Researcher: Which surface of the target, a helix-turn-helix domain protein, does this minibinder cover?

Target: MPTPKKRRQPPIQTLPDWVLGRSDLTYSSRILLYFVLYNVNLRRRVTLTRLQDASGLAYETLRRALKALKLAGIINQELLGKTRYDGYAYVLNTECLKELGAPHVDSFFRGYKNV

Starting binder: SPERRELERSLRALKRVFGPHFDDVRSSVDDILRQLRSGASVAEIKAQLEPLLEFIARELFPPARAQ

Here is the predicted structure of the unmutated complex.
Amino acid sequence: MPTPKKRRQPPIQTLPDWVLGRSDLTYSSRILLYFVLYNVNLRRRVTLTRLQDASGLAYETLRRALKALKLAGIINQELLGKTRYDGYAYVLNTECLKELGAPHVDSFFRGYKNV
Amino acid sequence: SPERRELERSLRALKRVFGPHFDDVRSSVDDILRQLRSGASVAEIKAQLEPLLEFIARELFPPARAQ
Repeated sequence: MPTPKKRRQPPIQTLPDWVLGRSDLTYSSRILLYFVLYNVNLRRRVTLTRLQDASGLAYETLRRALKALKLAGIINQELLGKTRYDGYAYVLNTECLKELGAPHVDSFFRGYKNV
Repeated sequence: SPERRELERSLRALKRVFGPHFDDVRSSVDDILRQLRSGASVAEIKAQLEPLLEFIARELFPPARAQ
């Protein structure tokens, strides 16, 4: 049954929609975050090298954008192995996102398209 | 200006990341870049960039779909 048209209902706000509304982020940060969300949705690891290769951003620009996302509580770093020499992957900071009120954090991994 | 440099940098990154997947994104970014280089205002560029980002979000992460 379709929803009534008389009172407009906003679309269900998804995690990407919530991120899109973050005017406090630079465009570079928002683009990088979309890349992270896309790859996390595909269960693929996102390293600094992959972000640099994908975006073409200079290292310092990339570093600043990622730092902003970390300080905003949106992403975090996770060791790929036992030591820092094994490198890091960037991941969603799911607990902090929930504390910030981001919608549908847990279901993001279950409900999005598989190709 | 620093803001114009940031916009150009962001547009190039957007094209590189998502252009191979979406012909419409590539075309739109190229058009916006032409406008920026021809002297379009920062406000005009942002007004075009925001709908493009929304389009990408909707294409990558549709709000609802049957499983």

Modeller: A largely helical face, with Tyr27, Ile31, Tyr34, Phe35 and Tyr38 running along it. The binder's first helix also reaches target residues 53 to 57, while its third helix and tail extend toward the target's Leu20 and Pro16. All structures and binding effects here are computed, not measured. Each mutant is compared with the reference, the best design so far.

Researcher: What does Ser10→Ala do in the binder's first helix?

Modeller: Predicted affinity rises, and this mutant becomes the reference. Alanine still rests against the target's Tyr27 but gives up serine's hydrogen bonds to Ser28, whose backbone now bonds to the binder's Glu6. A small, helix-favoring side chain may be enough here.

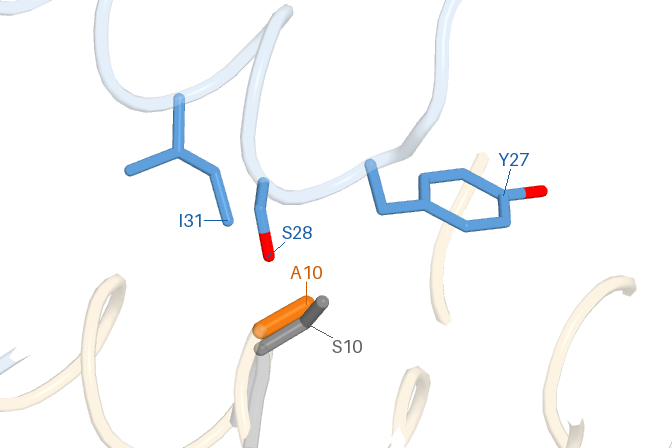
Ser10→Ala beside Tyr27, Ser28 and Ile31, with the old side chain gray, the new one orange and target residues blue. Here and below, any dashes link polar atoms that lie close in one sampled model; the text follows the consensus of the predictions, so the two can differ.

Researcher: And Leu7→Phe + Glu54→Gln?

Modeller: Predicted binding is weaker. Phenylalanine meets the target's Tyr27 as leucine does, and glutamine, in the third helix, sits more fully against its Leu20. These contacts don't explain the loss.

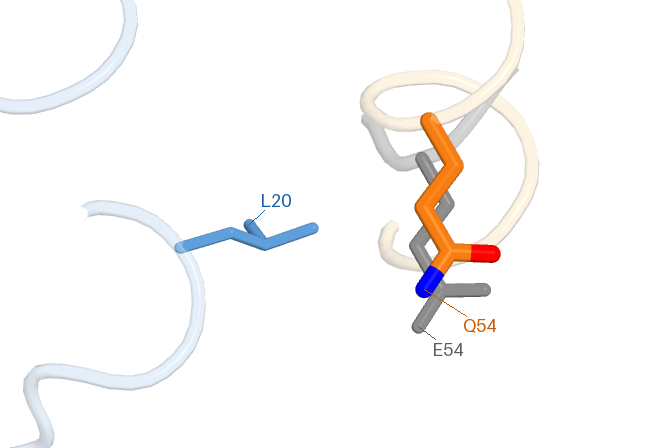
Glu54→Gln beside the target's Leu20.

Researcher: What about Leu14→Ile?

Modeller: It is expected to hurt badly. Both isomers touch the target's Ile31, but the binder's Phe18 loses contact with Tyr34. Branching next to the backbone may disturb how the first helix sits.

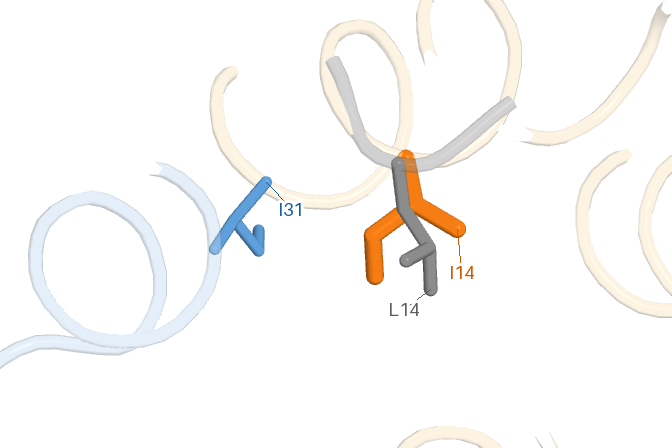
Leu14→Ile beside the target's Ile31.

Researcher: How does Arg58→Pro fare?

Modeller: Predicted affinity falls. Arginine's salt bridge to the target's Asp17 disappears, and proline makes no lasting contact. It may also distort the third helix.

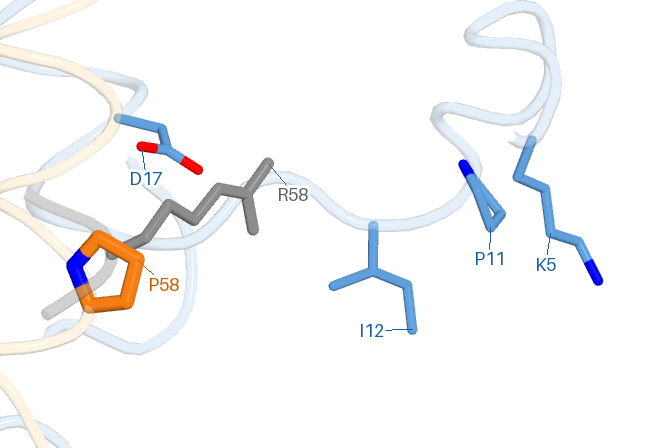
Arg58→Pro with the target's Asp17 and Ile12.

Researcher: And His21→Ile + Pro63→Ala?

Modeller: Predicted binding is about the same, so the reference stays. Isoleucine settles against the target's Tyr38, which histidine only grazes, and the binder's Leu53 and Ile56 gain contacts with Tyr34. The tail loses proline's contact with the target's Thr14, so gains and losses may cancel.

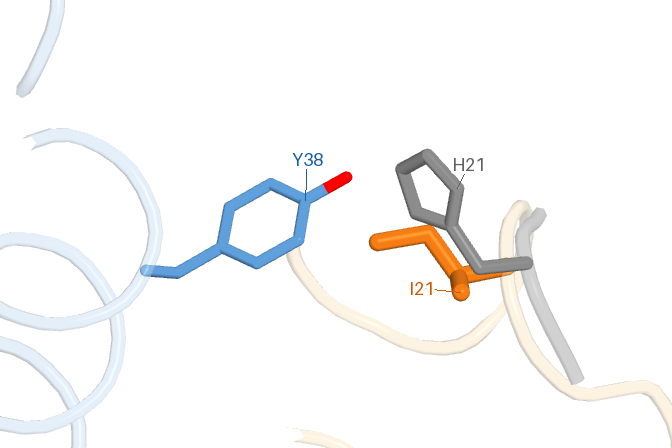
His21→Ile beside the target's Tyr38.

Researcher: What happens with Glu50→Ala + Glu54→Asp?

Modeller: Predicted affinity falls sharply, and the binder's placement is too uncertain to read new contacts. In the reference, Glu50 lies against and hydrogen-bonds to the target's Tyr27, while Glu54 just brushes Leu20. Losing that bond is a plausible cause, though the substitutions aren't separated.

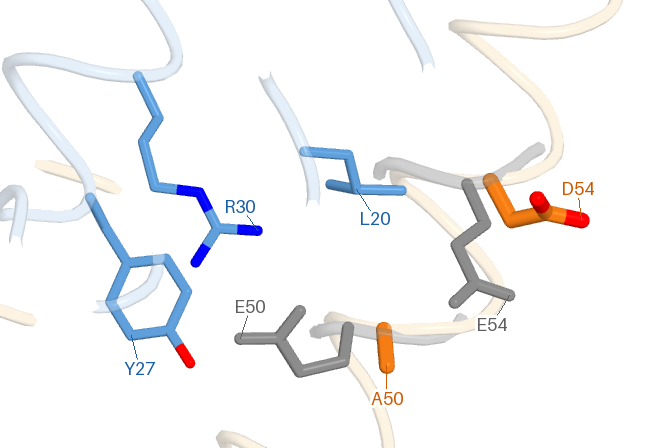
Glu50→Ala + Glu54→Asp laid onto the reference pose, with the target's Leu20, Tyr27 and Arg30.

Researcher: And Arg9→His + Arg16→Tyr, both in the first helix?

Modeller: Predicted binding is much weaker. Histidine gains firmer contact with the target's Thr61. Tyrosine keeps its Ser55 and Gly56 contacts but loses arginine's packing on Ala54 and hydrogen bond to the Asp53 backbone. That bond may matter, but other contacts shift too.

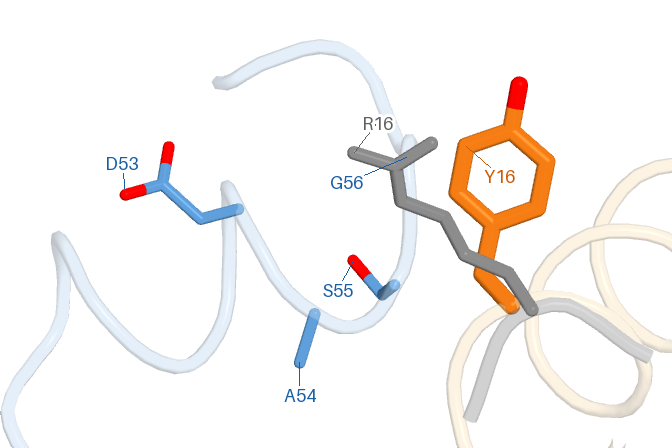
Arg16→Tyr beside the target's Asp53, Ala54, Ser55 and Gly56.

Researcher: What about Leu49→Ser + Glu54→Leu?

Modeller: The pair is expected to hurt greatly, and no reliable binding position emerges. Leu49 covers the target's Tyr27 in the reference, which a small polar serine probably cannot do. The leucine introduced near Leu20 may share responsibility.

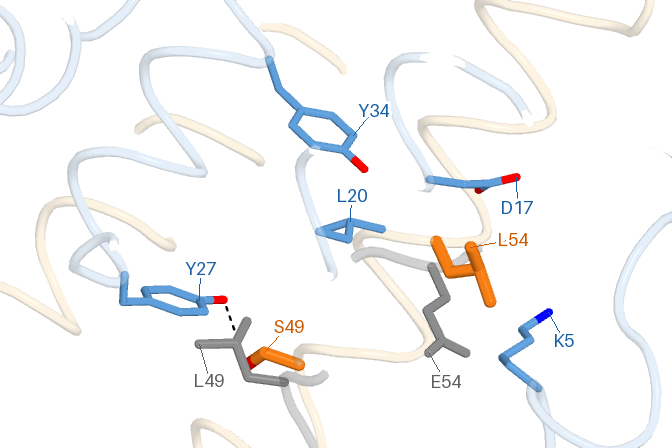
Leu49→Ser + Glu54→Leu with the target's Leu20, Tyr27 and Tyr34.

Researcher: And His21→Ile + Phe61→Val?

Modeller: Predicted affinity rises, making this the new reference. Isoleucine again meets the target's Tyr38. In the tail, valine keeps Pro16 and adds Thr14, giving up phenylalanine's contacts with Leu37, Tyr38 and Phe108. The binder's Ile56 and Leu60 gain contact with Tyr34, and Leu60 with Pro16. The smaller residue may let the third helix settle, but neither substitution appears alone.

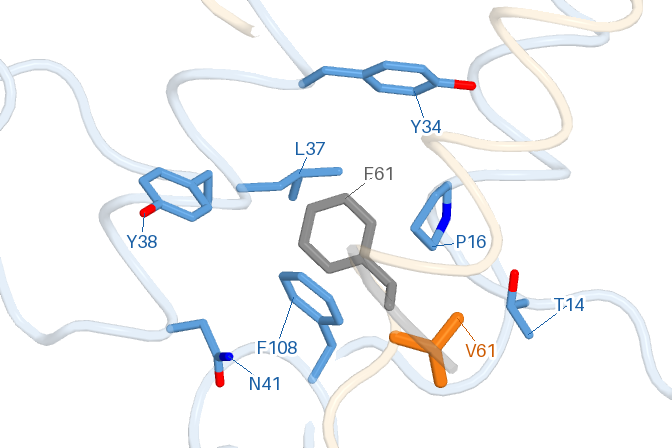
Phe61→Val among the target's Thr14, Pro16, Leu37, Tyr38 and Phe108.

Researcher: From there, what does Glu6→Asp + Val61→Ile do?

Modeller: Predicted binding weakens. Glu6 lies against the target's Thr26 and hydrogen-bonds to Tyr27 and Ser28, which the shorter aspartate hardly reaches. Isoleucine touches more target residues, including Leu37 and Phe108, yet the binder's Leu60 loses Pro16. Either change could be responsible.

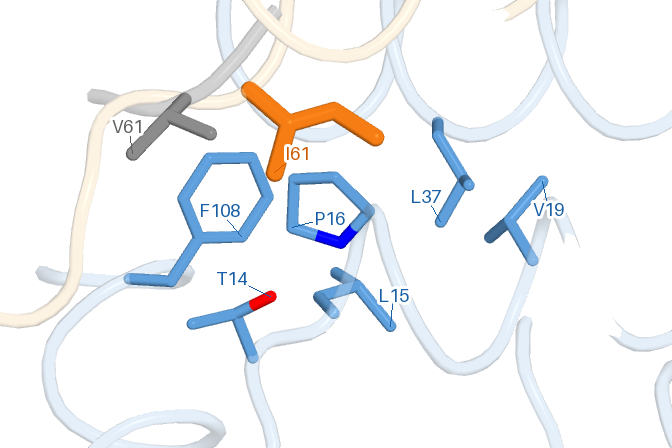
Val61→Ile near the target's Thr14, Pro16, Leu37 and Phe108.

Researcher: And Glu6→Asn + Leu49→Val?

Modeller: This is expected to hurt. Valine still meets the target's Tyr27, but asparagine holds none of glutamate's contacts, and the binder's Ala10 leaves Tyr27. Reach at position 6 may matter.

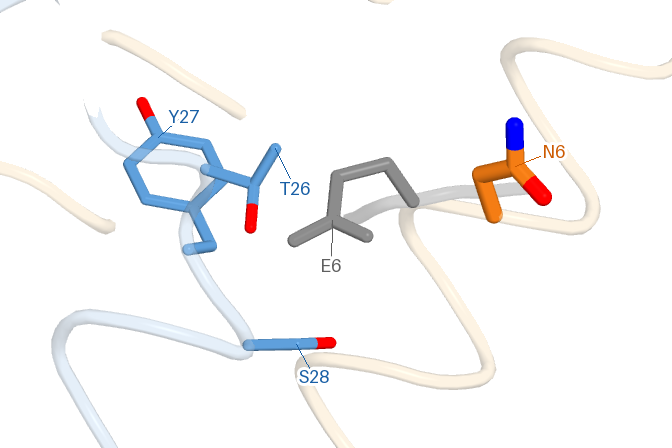
Glu6→Asn beside the target's Thr26, Tyr27 and Ser28.

Researcher: How about Ile56→Val + Leu60→Ile?

Modeller: Predicted affinity is essentially unchanged, so neither is kept. Both still touch the target's Tyr34, and Ile60 retains Pro16 and Tyr38 while adding Leu37. This end of the third helix seems to tolerate similar hydrophobic residues.

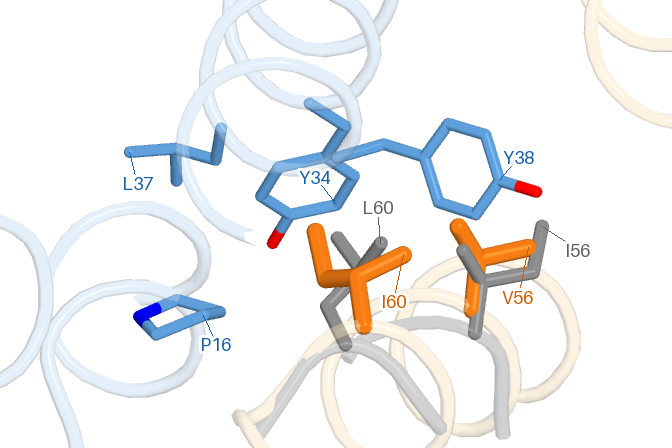
Ile56→Val + Leu60→Ile with the target's Pro16, Tyr34, Leu37 and Tyr38.

Researcher: And Glu6→Asp + Leu49→Gln?

Modeller: Predicted binding is far weaker. Aspartate makes no stable contact, and although glutamine touches the target's Tyr27, the binder's Lys46 no longer does. Lost hydrogen bonds and a more polar cover for that ring may both contribute.

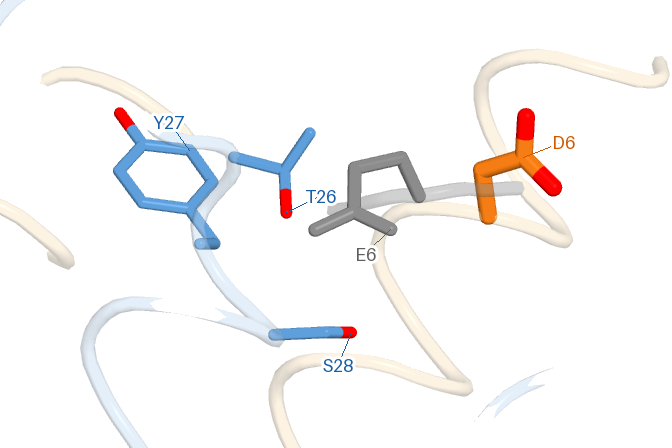
Glu6→Asp beside the target's Thr26, Tyr27 and Ser28.

Researcher: What comes of Ala10→Leu + Arg16→Ile?

Modeller: Predicted affinity falls steeply, leaving the binding geometry in doubt. Leucine may crowd the spot where alanine meets the target's Tyr27, and isoleucine's side chain cannot make arginine's hydrogen bond to the Asp53 backbone.

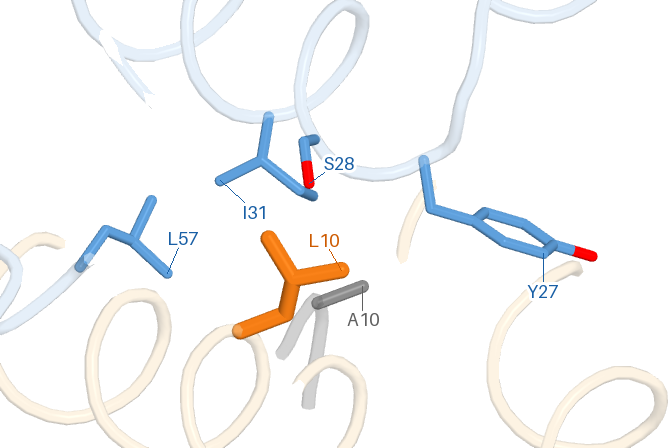
Ala10→Leu with the target's Tyr27, Ser28, Ile31 and Leu57.

Researcher: And Arg16→Trp + Pro62→Met?

Modeller: The modelled binding is weaker. Of arginine's four target partners, tryptophan keeps only Ser55. In the tail, methionine loses proline's contacts with the target's Asn41 and Phe108 and merely skims Tyr112. Both losses could count.

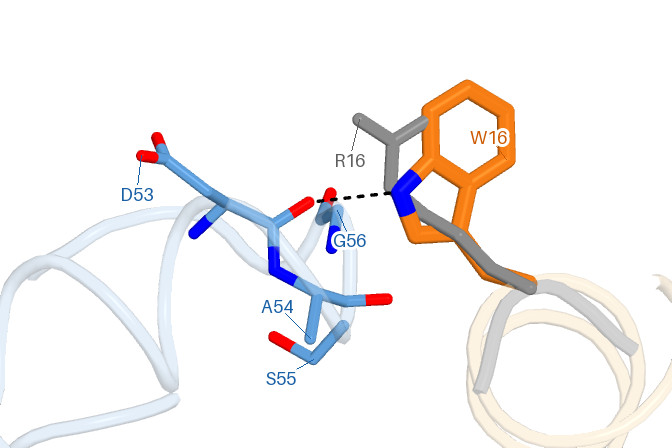
Arg16→Trp beside the target's Asp53, Ala54, Ser55 and Gly56.

Researcher: What does Ala57→Trp do in the third helix?

Modeller: It is expected to hurt severely. Tryptophan adds the target's Tyr34 and Leu37 to alanine's Pro16 contact, but the binder's Glu54, Leu60 and Val61 each lose a contact. The large ring probably wedges the surfaces apart.

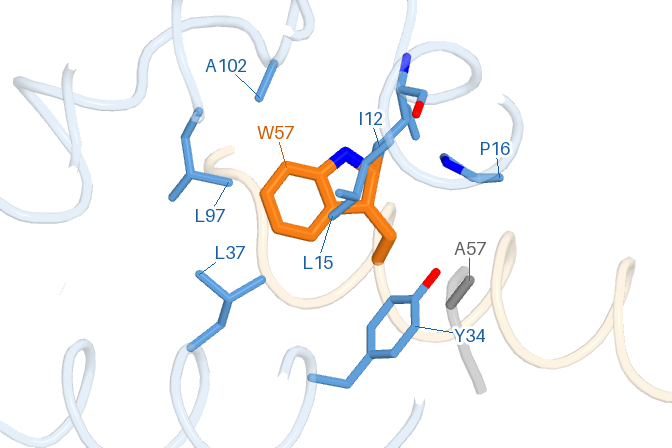
Ala57→Trp among the target's Pro16, Tyr34 and Leu37.

Researcher: And Ala57→Val?

Modeller: Predicted affinity hardly moves, and alanine stays. Valine keeps the target's Pro16 and adds Val19, Leu20 and Tyr34, while the binder's Glu6 loses backbone hydrogen bonds at the other end. There seems to be room for valine, without net benefit.

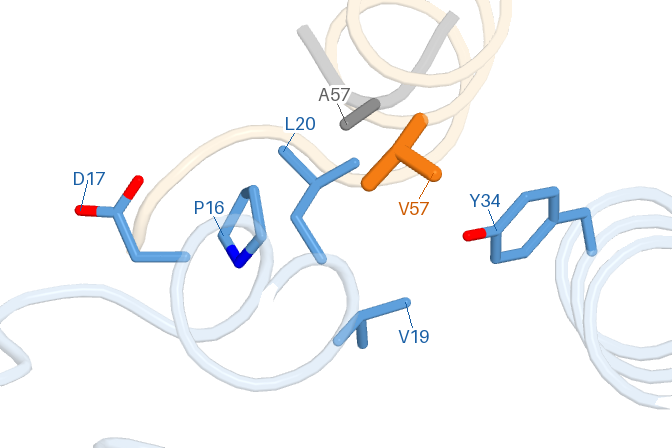
Ala57→Val among the target's Pro16, Val19, Leu20 and Tyr34.

Researcher: What about Val17→Met + Asp23→Pro?

Modeller: Predicted binding is stronger, and both substitutions enter the reference. Methionine keeps valine's contacts with the target's Phe35, Ala54 and Ser55 and extends to Ile31 and Leu32. The binder's Phe18 also gains Phe35, and its Leu53 gains Ile31. A long, flexible side chain plausibly fills this hydrophobic patch better. Neither residue at position 23, in the second helix, holds a target contact, but proline could help indirectly.

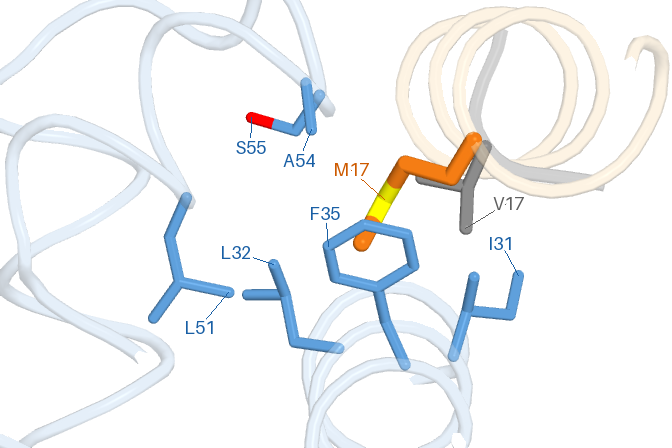
Val17→Met among the target's Ile31, Leu32, Phe35, Ala54 and Ser55.

Researcher: And Leu53→Gln?

Modeller: Predicted affinity falls. Leucine lies against the target's Leu20, Tyr27 and Ile31. Glutamine keeps only Leu20 and adds a hydrogen bond to Arg30, while the binder's Glu50 loses its hold on Tyr27. The new bond apparently doesn't repay the lost packing.

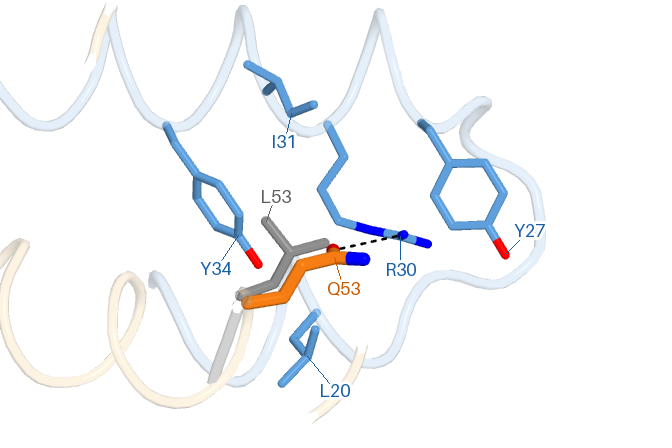
Leu53→Gln among the target's Leu20, Tyr27, Arg30 and Ile31.

Researcher: Which design comes out best?

Modeller: The one carrying Ser10→Ala + Val17→Met + His21→Ile + Asp23→Pro + Phe61→Val. Its predicted binding is much stronger than the starting design's, and its interface is modelled with confidence.

Final binder: SPERRELERALRALKRMFGPIFPDVRSSVDDILRQLRSGASVAEIKAQLEPLLEFIARELVPPARAQ

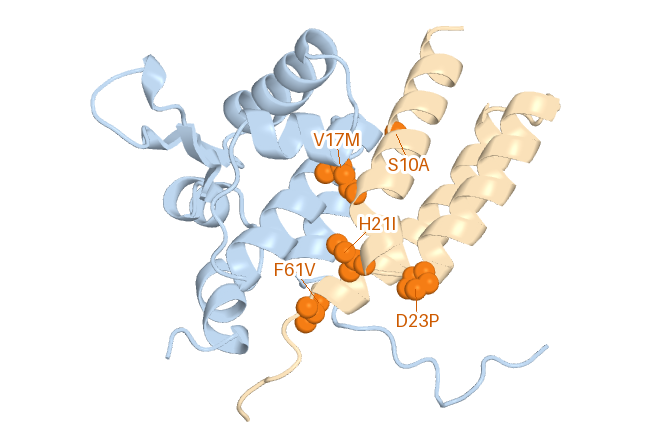
The final complex, with the target pale blue, the binder pale orange and side chains that differ from the start as orange spheres.

Researcher: So what does this target want from a binder?

Modeller: The predictions favor hydrophobic cover along its Tyr27-to-Tyr38 helix: leucines at binder positions 14, 49 and 53, Met17 reaching toward the target's Leu32 and Phe35, and Phe18, Ile21, Ile56 and Leu60 around its Tyr34 and Tyr38. They favor compact residues at binder positions 10, 57 and 61. Long polar side chains supply the hydrogen bonds, from Glu6 to the target's Ser28, Glu50 to its Tyr27 and Arg16 to its Asp53 backbone, though the evidence for these comes from paired substitutions.

The predictions argue against shortening or replacing those polar residues, and against isoleucine at 14, polar residues at 49 or 53, tryptophan at 57 and proline at 58. Extra contacts at one position seem worth little when neighboring residues lose theirs.